Shaping a nanobody against an adhesin E-like protein

A phenylalanine on a loop of the target lies among aromatic and aliphatic side chains from several parts of a nanobody. The target is a surface-adhesin protein E-like domain-containing protein from Burkholderiaceae, and the sequence shown may be just one domain of it. All structures and binding effects described here are computed, and none has been measured.

Target: MMKTRLKLLITCLFTLSSSFAFGAWDELGSNEFITVLIDKSSIKKSGDKVQVLSMLDLKKPGVEPKTKSPVNSIIGLNEYHCGQVQYRPLEVKFMSGKRGTGKVVEDIKTPDSSFEAIASGDWPAGVYNLACRPN

Starting nanobody: EVQLVESGGGLVQPGGSLTLSCAASGFKQRPYLVAWYRQAPGKKRELVAGIILFGIFPYMDSVKGRFTISRDNAKNSVYLQMNSLRAEDTAVYYCATPHNFSNGDDYVWGQGTLVTVSS

The two are predicted to dock like this:
Amino acid sequence: MMKTRLKLLITCLFTLSSSFAFGAWDELGSNEFITVLIDKSSIKKSGDKVQVLSMLDLKKPGVEPKTKSPVNSIIGLNEYHCGQVQYRPLEVKFMSGKRGTGKVVEDIKTPDSSFEAIASGDWPAGVYNLACRPN
Amino acid sequence: EVQLVESGGGLVQPGGSLTLSCAASGFKQRPYLVAWYRQAPGKKRELVAGIILFGIFPYMDSVKGRFTISRDNAKNSVYLQMNSLRAEDTAVYYCATPHNFSNGDDYVWGQGTLVTVSS
């Protein structure tokens, strides 16, 4: 009885863990250079502002200009001002692997960054639409 | 109206250097990505170099070690420094940026600047 329940729990945990660990990123769109992804589970709302993780996944390897290290994806924690249609970066991680894998090449924190307008068709627009959506 | 304008092309001898400029105007926000392409006569347009947020520079094997991309935010401009030029680098050079992220090939293109590498 206990061994059968443990096997079922292990199977469920592996399935759920695998889905959440590697399927946490939802694609929003792409062009020749990048795919934009969102982590919907990271959405944290506070009044008219929301914070959310997004990713730029590079289709060709980039080079971090200071260290010359390869970068294949960029993970950003951004804050959106939903009523004013603006966003700002709070933290940006440059990752050596695609889809946020590998090592952190650089980690840039900008807690005092200014808000910028979000233009229609710009890369943050899809993130804004999901993160700022009423429930 | 959004525009990208290239400048700095010209005639140069093999082994020489040129700096190309891409000036952006009419954008409500600075483009998050600017790329240089080139097109030689009878050939398809090819990616040369790009610059993405925070100065990330995509790898380009054919020009690696010879060309360097950079940005001057105060002048709203992107530059391509071309060193050790070869005859096969002769082409019209274009800068481009994605105009509408949702539509794959919807780019803003400049009119191009001619680079001729000849003795």

Residues are numbered sequentially along each chain, not by an antibody scheme, and every mutation is in the binder. The loop phenylalanine is target F33, surrounded by binder L33 and A35 from CDR1, Y37 and L47 from the framework, and Y107 from CDR3. Binder Y32 and F101 meet target W123 on another loop, while F54 and I56 of CDR2 rest on the target's strands around F94.

The first variant combines G55S, P98S and G104L, and predicted affinity falls sharply. Originally, binder G55 only grazes target V63 and P65, and P98 and G104 of CDR3 graze target N31. The variant cannot be placed reliably on the target, so contacts do not explain the loss. Replacing glycines and a proline may alter the shapes of the loops.

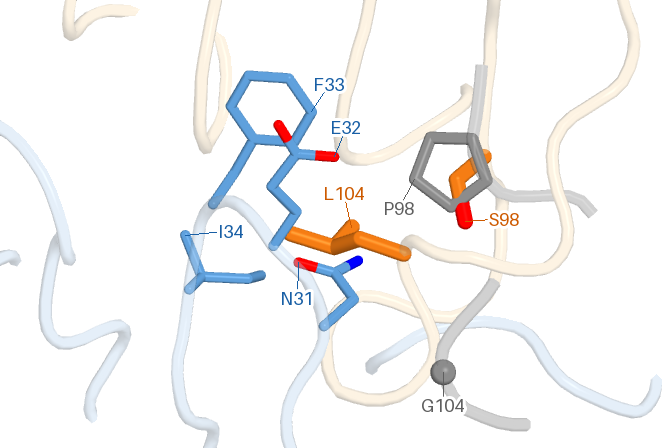
G104L and P98S near target N31, E32, F33 and I34, with the variant laid onto the earlier pose, old side chains gray, new ones orange and target residues blue. Here and below, any dashes link polar atoms that lie close in one sampled model; the description keeps to bonds found in a majority of the models.

With Q29S and F101V, predicted affinity rises. In CDR1, S29 keeps the hydrogen bond to target D122 but loses one to the backbone of A117. In CDR3, valine covers less surface than phenylalanine, yet stays against target G29, S30, V36 and W123, and its backbone now bonds to target S30 as well as G121. A smaller side chain may let the backbones approach more closely, though neither mutation is tested alone. Both are carried forward.

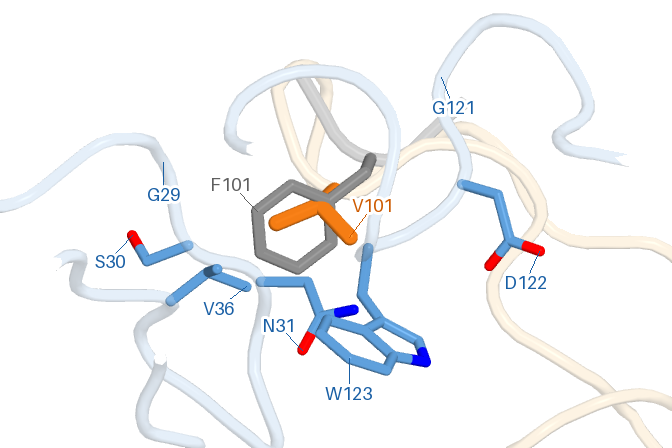
F101V among target G29, S30, V36, G121 and W123.

Predicted affinity falls when Y32F, F54Y and N100Y are added. Binder F32 loses the hydrogen bond to target N31, while Y54 remains on target F94. Binder Y100 spreads over much of the surface used by V101 and takes over its backbone bond to target G121. The new contacts thus partly displace existing ones, and the variant is dropped.

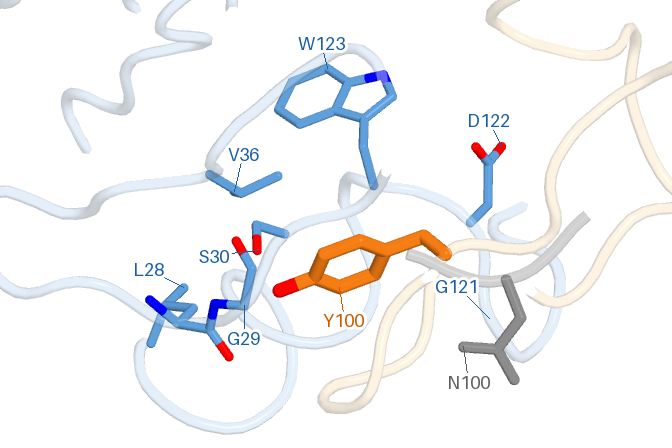
N100Y beside target L28, G29, S30, G121 and W123.

Y32F alone also makes predicted affinity fall. The ring still lies against target I34 and W123, but without its hydroxyl it cannot hydrogen bond to target N31. That polar group therefore appears useful in this design, and its absence may explain part of the preceding loss. Tyrosine stays.

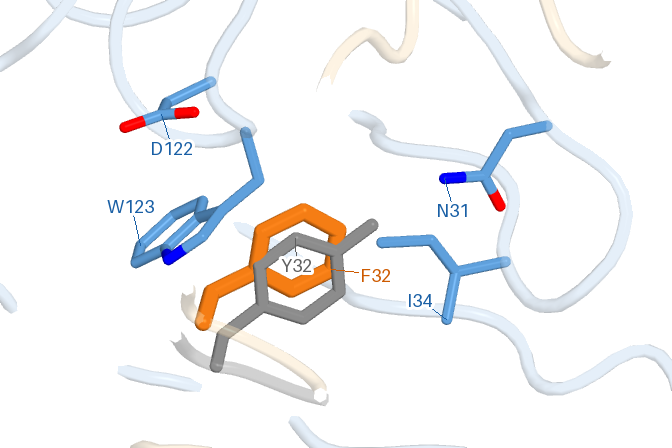
Y32F with target N31, I34, D122 and W123.

L53M leaves predicted affinity about level. This CDR2 leucine touches target I74, and the longer, more flexible methionine also reaches target L56 and W123. The chemistry suits those hydrophobic neighbors, but the added contact brings no clear computed benefit, so leucine is retained.

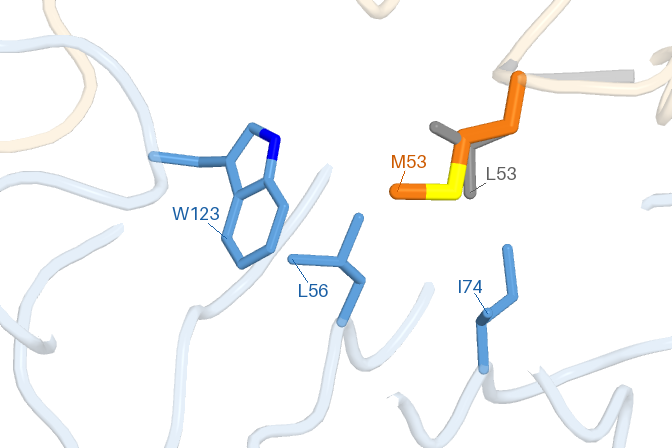
L53M near target L56, I74 and W123.

Pairing S29K with V101T brings a steep fall in predicted affinity. Lysine trades the bond to target D122 for a hydrogen bond to target Y87 and a salt bridge with E116. Threonine loses valine's hydrophobic contacts and backbone bonds, and only skims the target. Since threonine resembles valine with a hydroxyl in place of a methyl, polarity beside target V36 and W123 is a plausible cause, although the lysine may contribute. Neither is kept.

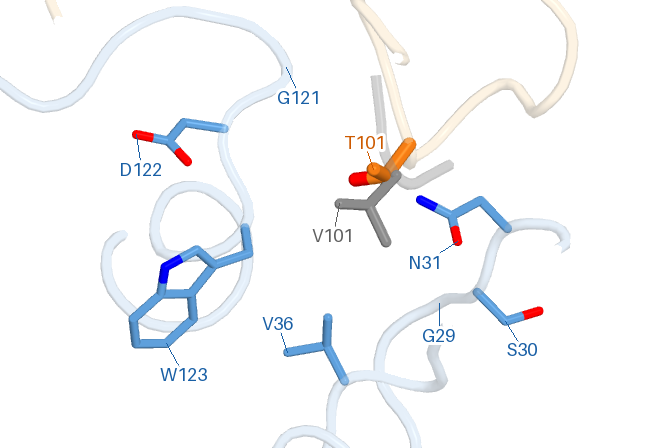
V101T with target S30, N31, V36, G121 and W123.

For P98D with V101L, predicted affinity again falls sharply. In the best design so far, binder P98 rests on target N31 and F33, and binder V101 holds CDR3 against the target's backbone. No dependable bound arrangement emerges for the variant, so its contacts cannot show which mutation is responsible.

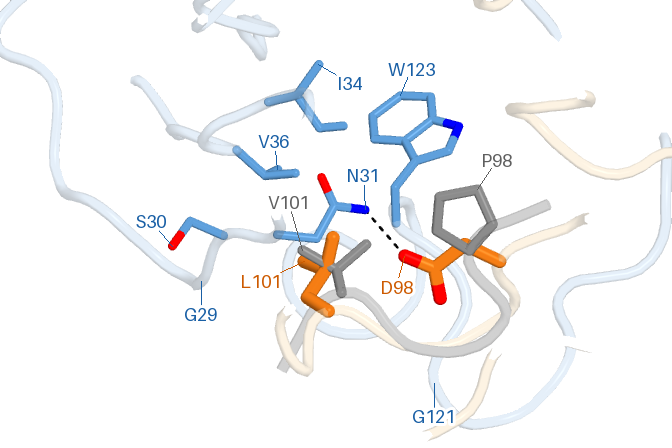
V101L and P98D near target S30, N31, I34, V36 and W123.

The next variant carries I56V, V101I and Y107I, and predicted affinity falls. Shortening binder residue 56 preserves contact with target F94 but gives up G62, V63, E64 and V71. Binder I107 loses tyrosine's hydrogen bond to target E32 and its contact with F33. Binder I101 keeps the backbone bonds, which makes the other mutations likelier causes. The best design so far is unchanged.

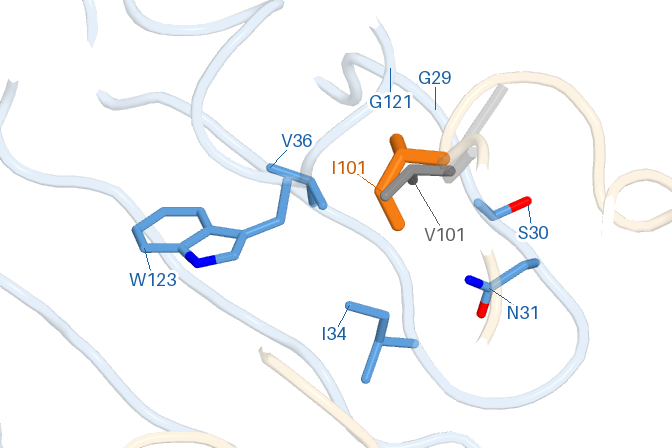
V101I among target G29, S30, I34, V36, G121 and W123.

P58T makes predicted affinity rise sharply. This CDR2 proline only brushes target K60, P61 and G62, whereas threonine hydrogen bonds to the backbone of P61. Binder L53 also gains contact with target W123 and binder F57 with target V63, although binder P98 leaves target F33. The gain probably reflects a hydroxyl finding an available backbone partner, perhaps helped by release from proline's rigid ring. This becomes the best design so far.

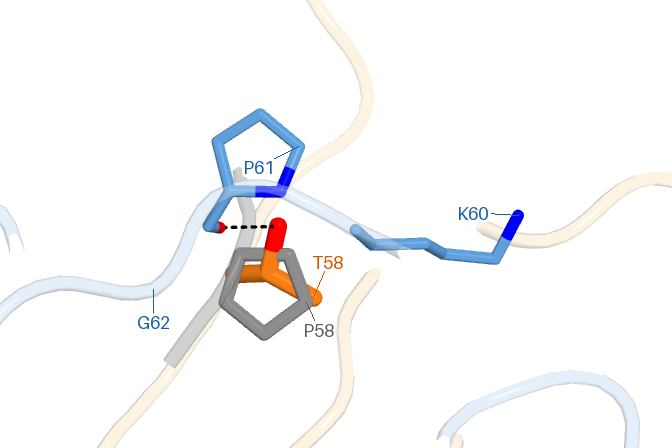
P58T beside target K60, P61 and G62.

Predicted affinity holds steady with V101L. Leucine covers the same target residues as valine, plus N31, and keeps the backbone bond to target G121 but not to S30. Binder Y37 loses contact with target F33, and binder Y107 its bond to target E32. Valine stays, but leucine's tolerance here points toward P98D as the trouble in their earlier pairing, allowing for the changed background.

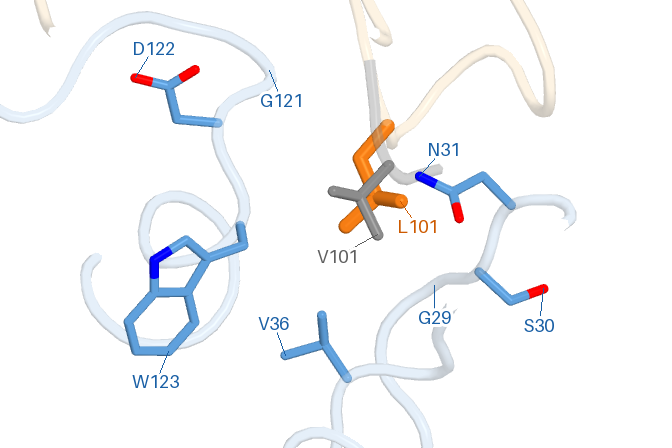
V101L with target G29, S30, N31, V36, G121 and W123.

When Y32S comes with N100K, predicted affinity falls. Serine finds a hydrogen bond to target D122 but gives up the one to N31, along with the ring's contacts with target I34 and W123. Lysine touches target G121 just as asparagine does. Loss of the aromatic side chain seems the likelier cause, and both mutations are discarded.

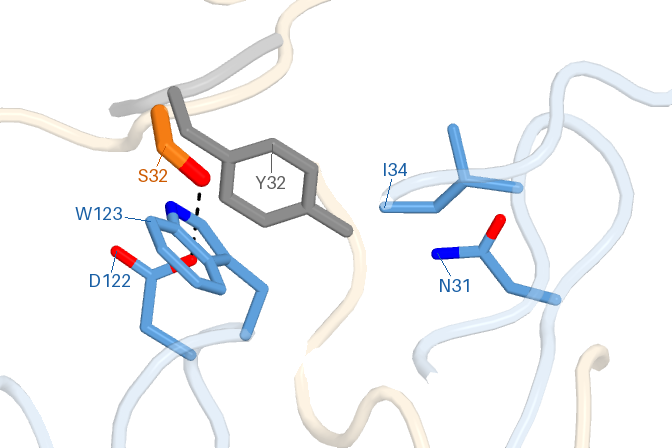
Y32S near target N31, I34, D122 and W123.

Together, I56M, T58M and G104H make predicted affinity fall. Binder M56 gains target I74 but leaves G62 and E64. Binder M58 touches target F33 and K60 but lacks the hydrogen bond to P61, and binder H104 adds a bond to the backbone of target E32. Losing threonine's bond may outweigh the additions, though the effects cannot be separated. None is carried forward.

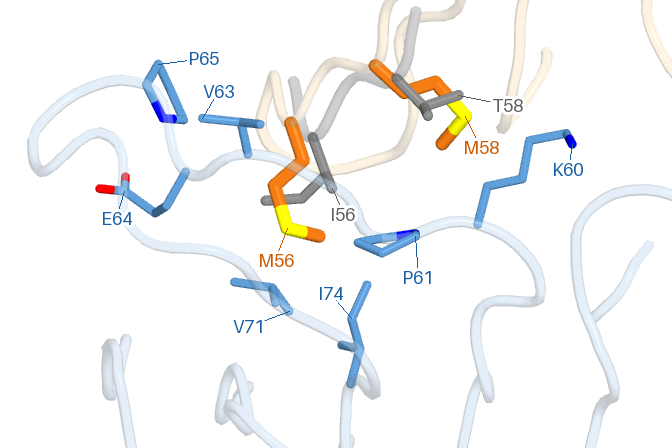
I56M and T58M with target K60, P61, V63, E64, V71 and I74.

G55L with H99N leaves predicted affinity essentially unchanged. Where glycine makes little contact, leucine reaches target E64, V71, I74 and F94, while binder residue 99 stays at the fringe of the interface. Other contacts shift, including the loss of binder L53 from target W123, so gains and losses may cancel. Position 55 appears to have room for a side chain, but the variant is not adopted.

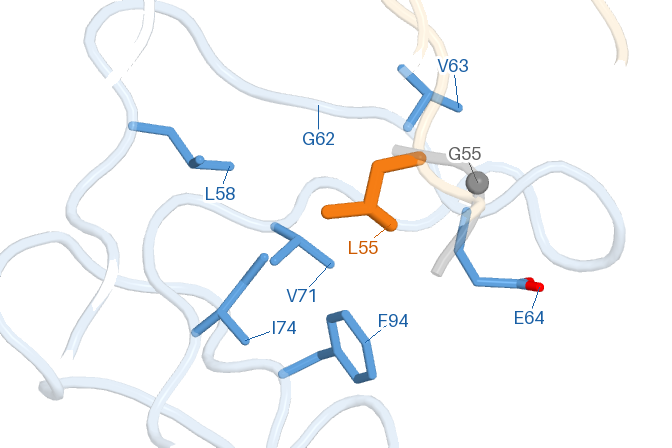
G55L near target E64, V71, I74 and F94, with the old binder laid onto the new pose.

A large fall in predicted affinity follows Y32T and F54M. Threonine still touches target W123 and bonds to D122, but loses N31 and I34. Methionine finds no lasting contact where phenylalanine lies against target V92 and F94. Flat, rigid rings probably cover these hydrophobic surfaces better than a short or flexible chain, and both aromatic residues stay.

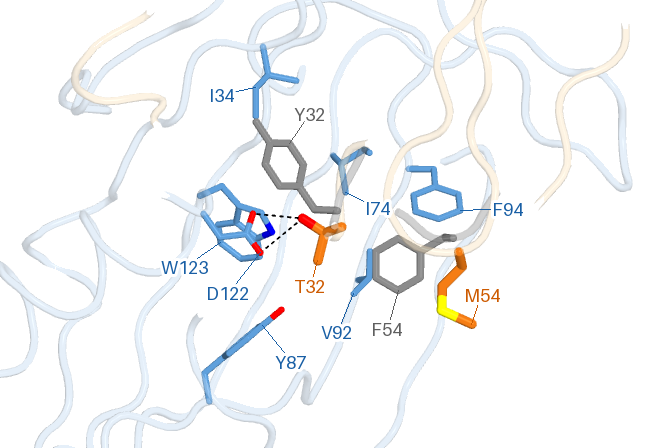
Y32T and F54M with target I34, V92, F94, D122 and W123.

With T58Q, predicted affinity stays about the same. Glutamine lies along target K60 and hydrogen bonds to its backbone, replacing threonine's bond to target P61. Taken with the proline and methionine results, this suggests that the position benefits from a polar side chain able to reach that loop's backbone. Threonine remains.

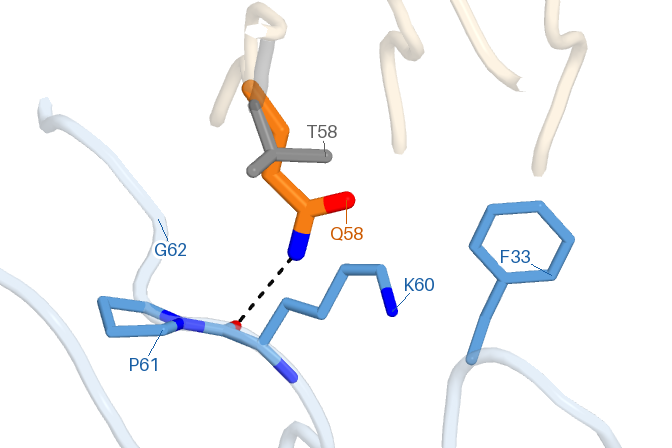
T58Q beside target F33, K60, P61 and G62.

Predicted affinity falls steeply with G55A and Y107L. Alanine gains contact with target F94, but binder F54 loses it, and binder I56 leaves target V63. Leucine cannot make tyrosine's hydrogen bond to target E32 and hardly reaches F33. The disturbed CDR2, the missing ring or both could be responsible, and the variant is set aside.

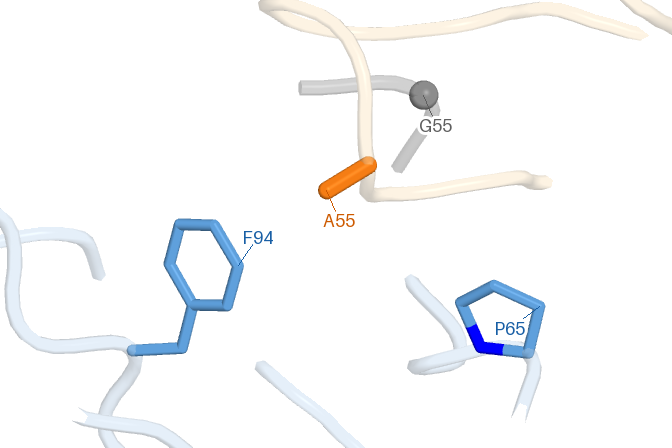
G55A near target P65 and F94.

Combining L53P, F57L and S102G makes predicted affinity rise. Proline keeps contact with target W123 and adds L56, while neighboring binder F54 gains target L56 and I74. Binder L57 preserves the backbone bond to target V63 and the contact with P65, and binder G102 remains peripheral. Some contacts go, including binder Y32 with target I34. Proline may hold CDR2 in a shape that seats F54 better, but no mutation can take sole credit. All three enter the best design so far.

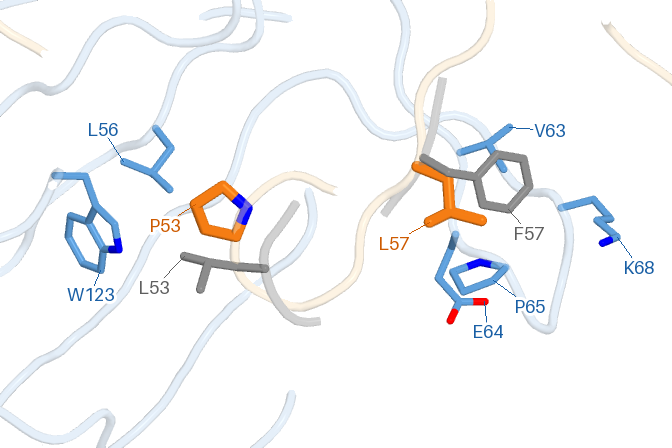
F57L and L53P with target L56, V63, P65 and W123.

F54Y produces no clear change in predicted affinity. Tyrosine keeps phenylalanine's contacts with target L56, I74, V92, F94 and W123 and adds a hydrogen bond to target N78. The cost of taking the hydroxyl out of water may offset that bond. Phenylalanine is retained.

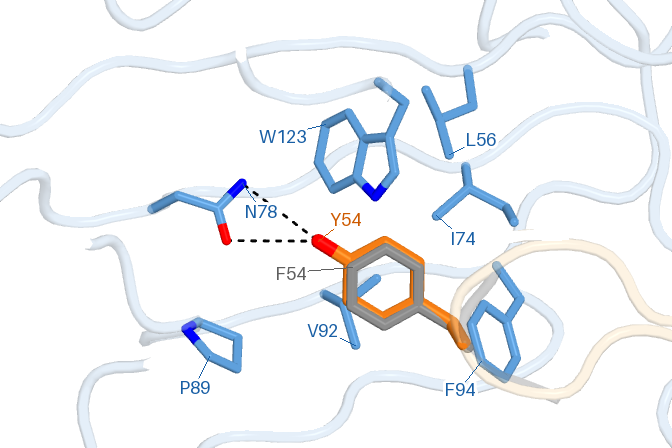
F54Y among target L56, I74, N78, V92, F94 and W123.

The best design overall carries Q29S, L53P, F57L, P58T, F101V and S102G. Its predicted affinity is far above that of the starting nanobody, and its interface is modelled with confidence.

Final nanobody: EVQLVESGGGLVQPGGSLTLSCAASGFKSRPYLVAWYRQAPGKKRELVAGIIPFGILTYMDSVKGRFTISRDNAKNSVYLQMNSLRAEDTAVYYCATPHNVGNGDDYVWGQGTLVTVSS

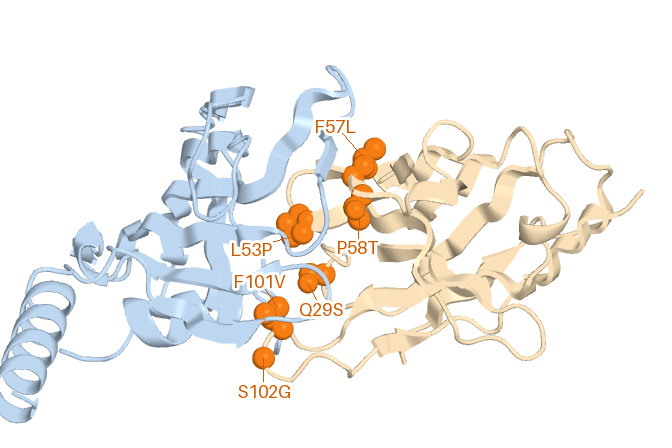
The whole final complex, with the target pale blue, the binder pale orange and side chains that differ from the start as orange spheres.

The predictions favor a binder that covers the target's hydrophobic patches and hydrogen bonds to the backbone beside them. Binder L33, A35, L47 and I52 surround target F33, while binder Y37 and Y107 bond to target E32. In CDR2, the favored pattern is an aromatic ring at 54 and isoleucine at 56 over the target's strands, with a backbone bond from 57 to target V63. Proline at 53 is favored in company with leucine at 57 and glycine at 102. The clearest single preference is for a hydrogen-bonding side chain at 58, either threonine or glutamine.

Beside target W123, the predictions favor tyrosine at binder position 32, although its bond to target N31 is not evident in the final model, and an aliphatic residue such as valine or leucine at binder position 101, with its backbone bonded to target G121. They argue against replacing binder Y32 and, less certainly because the mutations come in groups, against removing the rings at 54 and 107, shortening 56, making 101 polar or replacing P98. Extra contacts alone often fail to raise predicted affinity, so each addition should be weighed against what it displaces.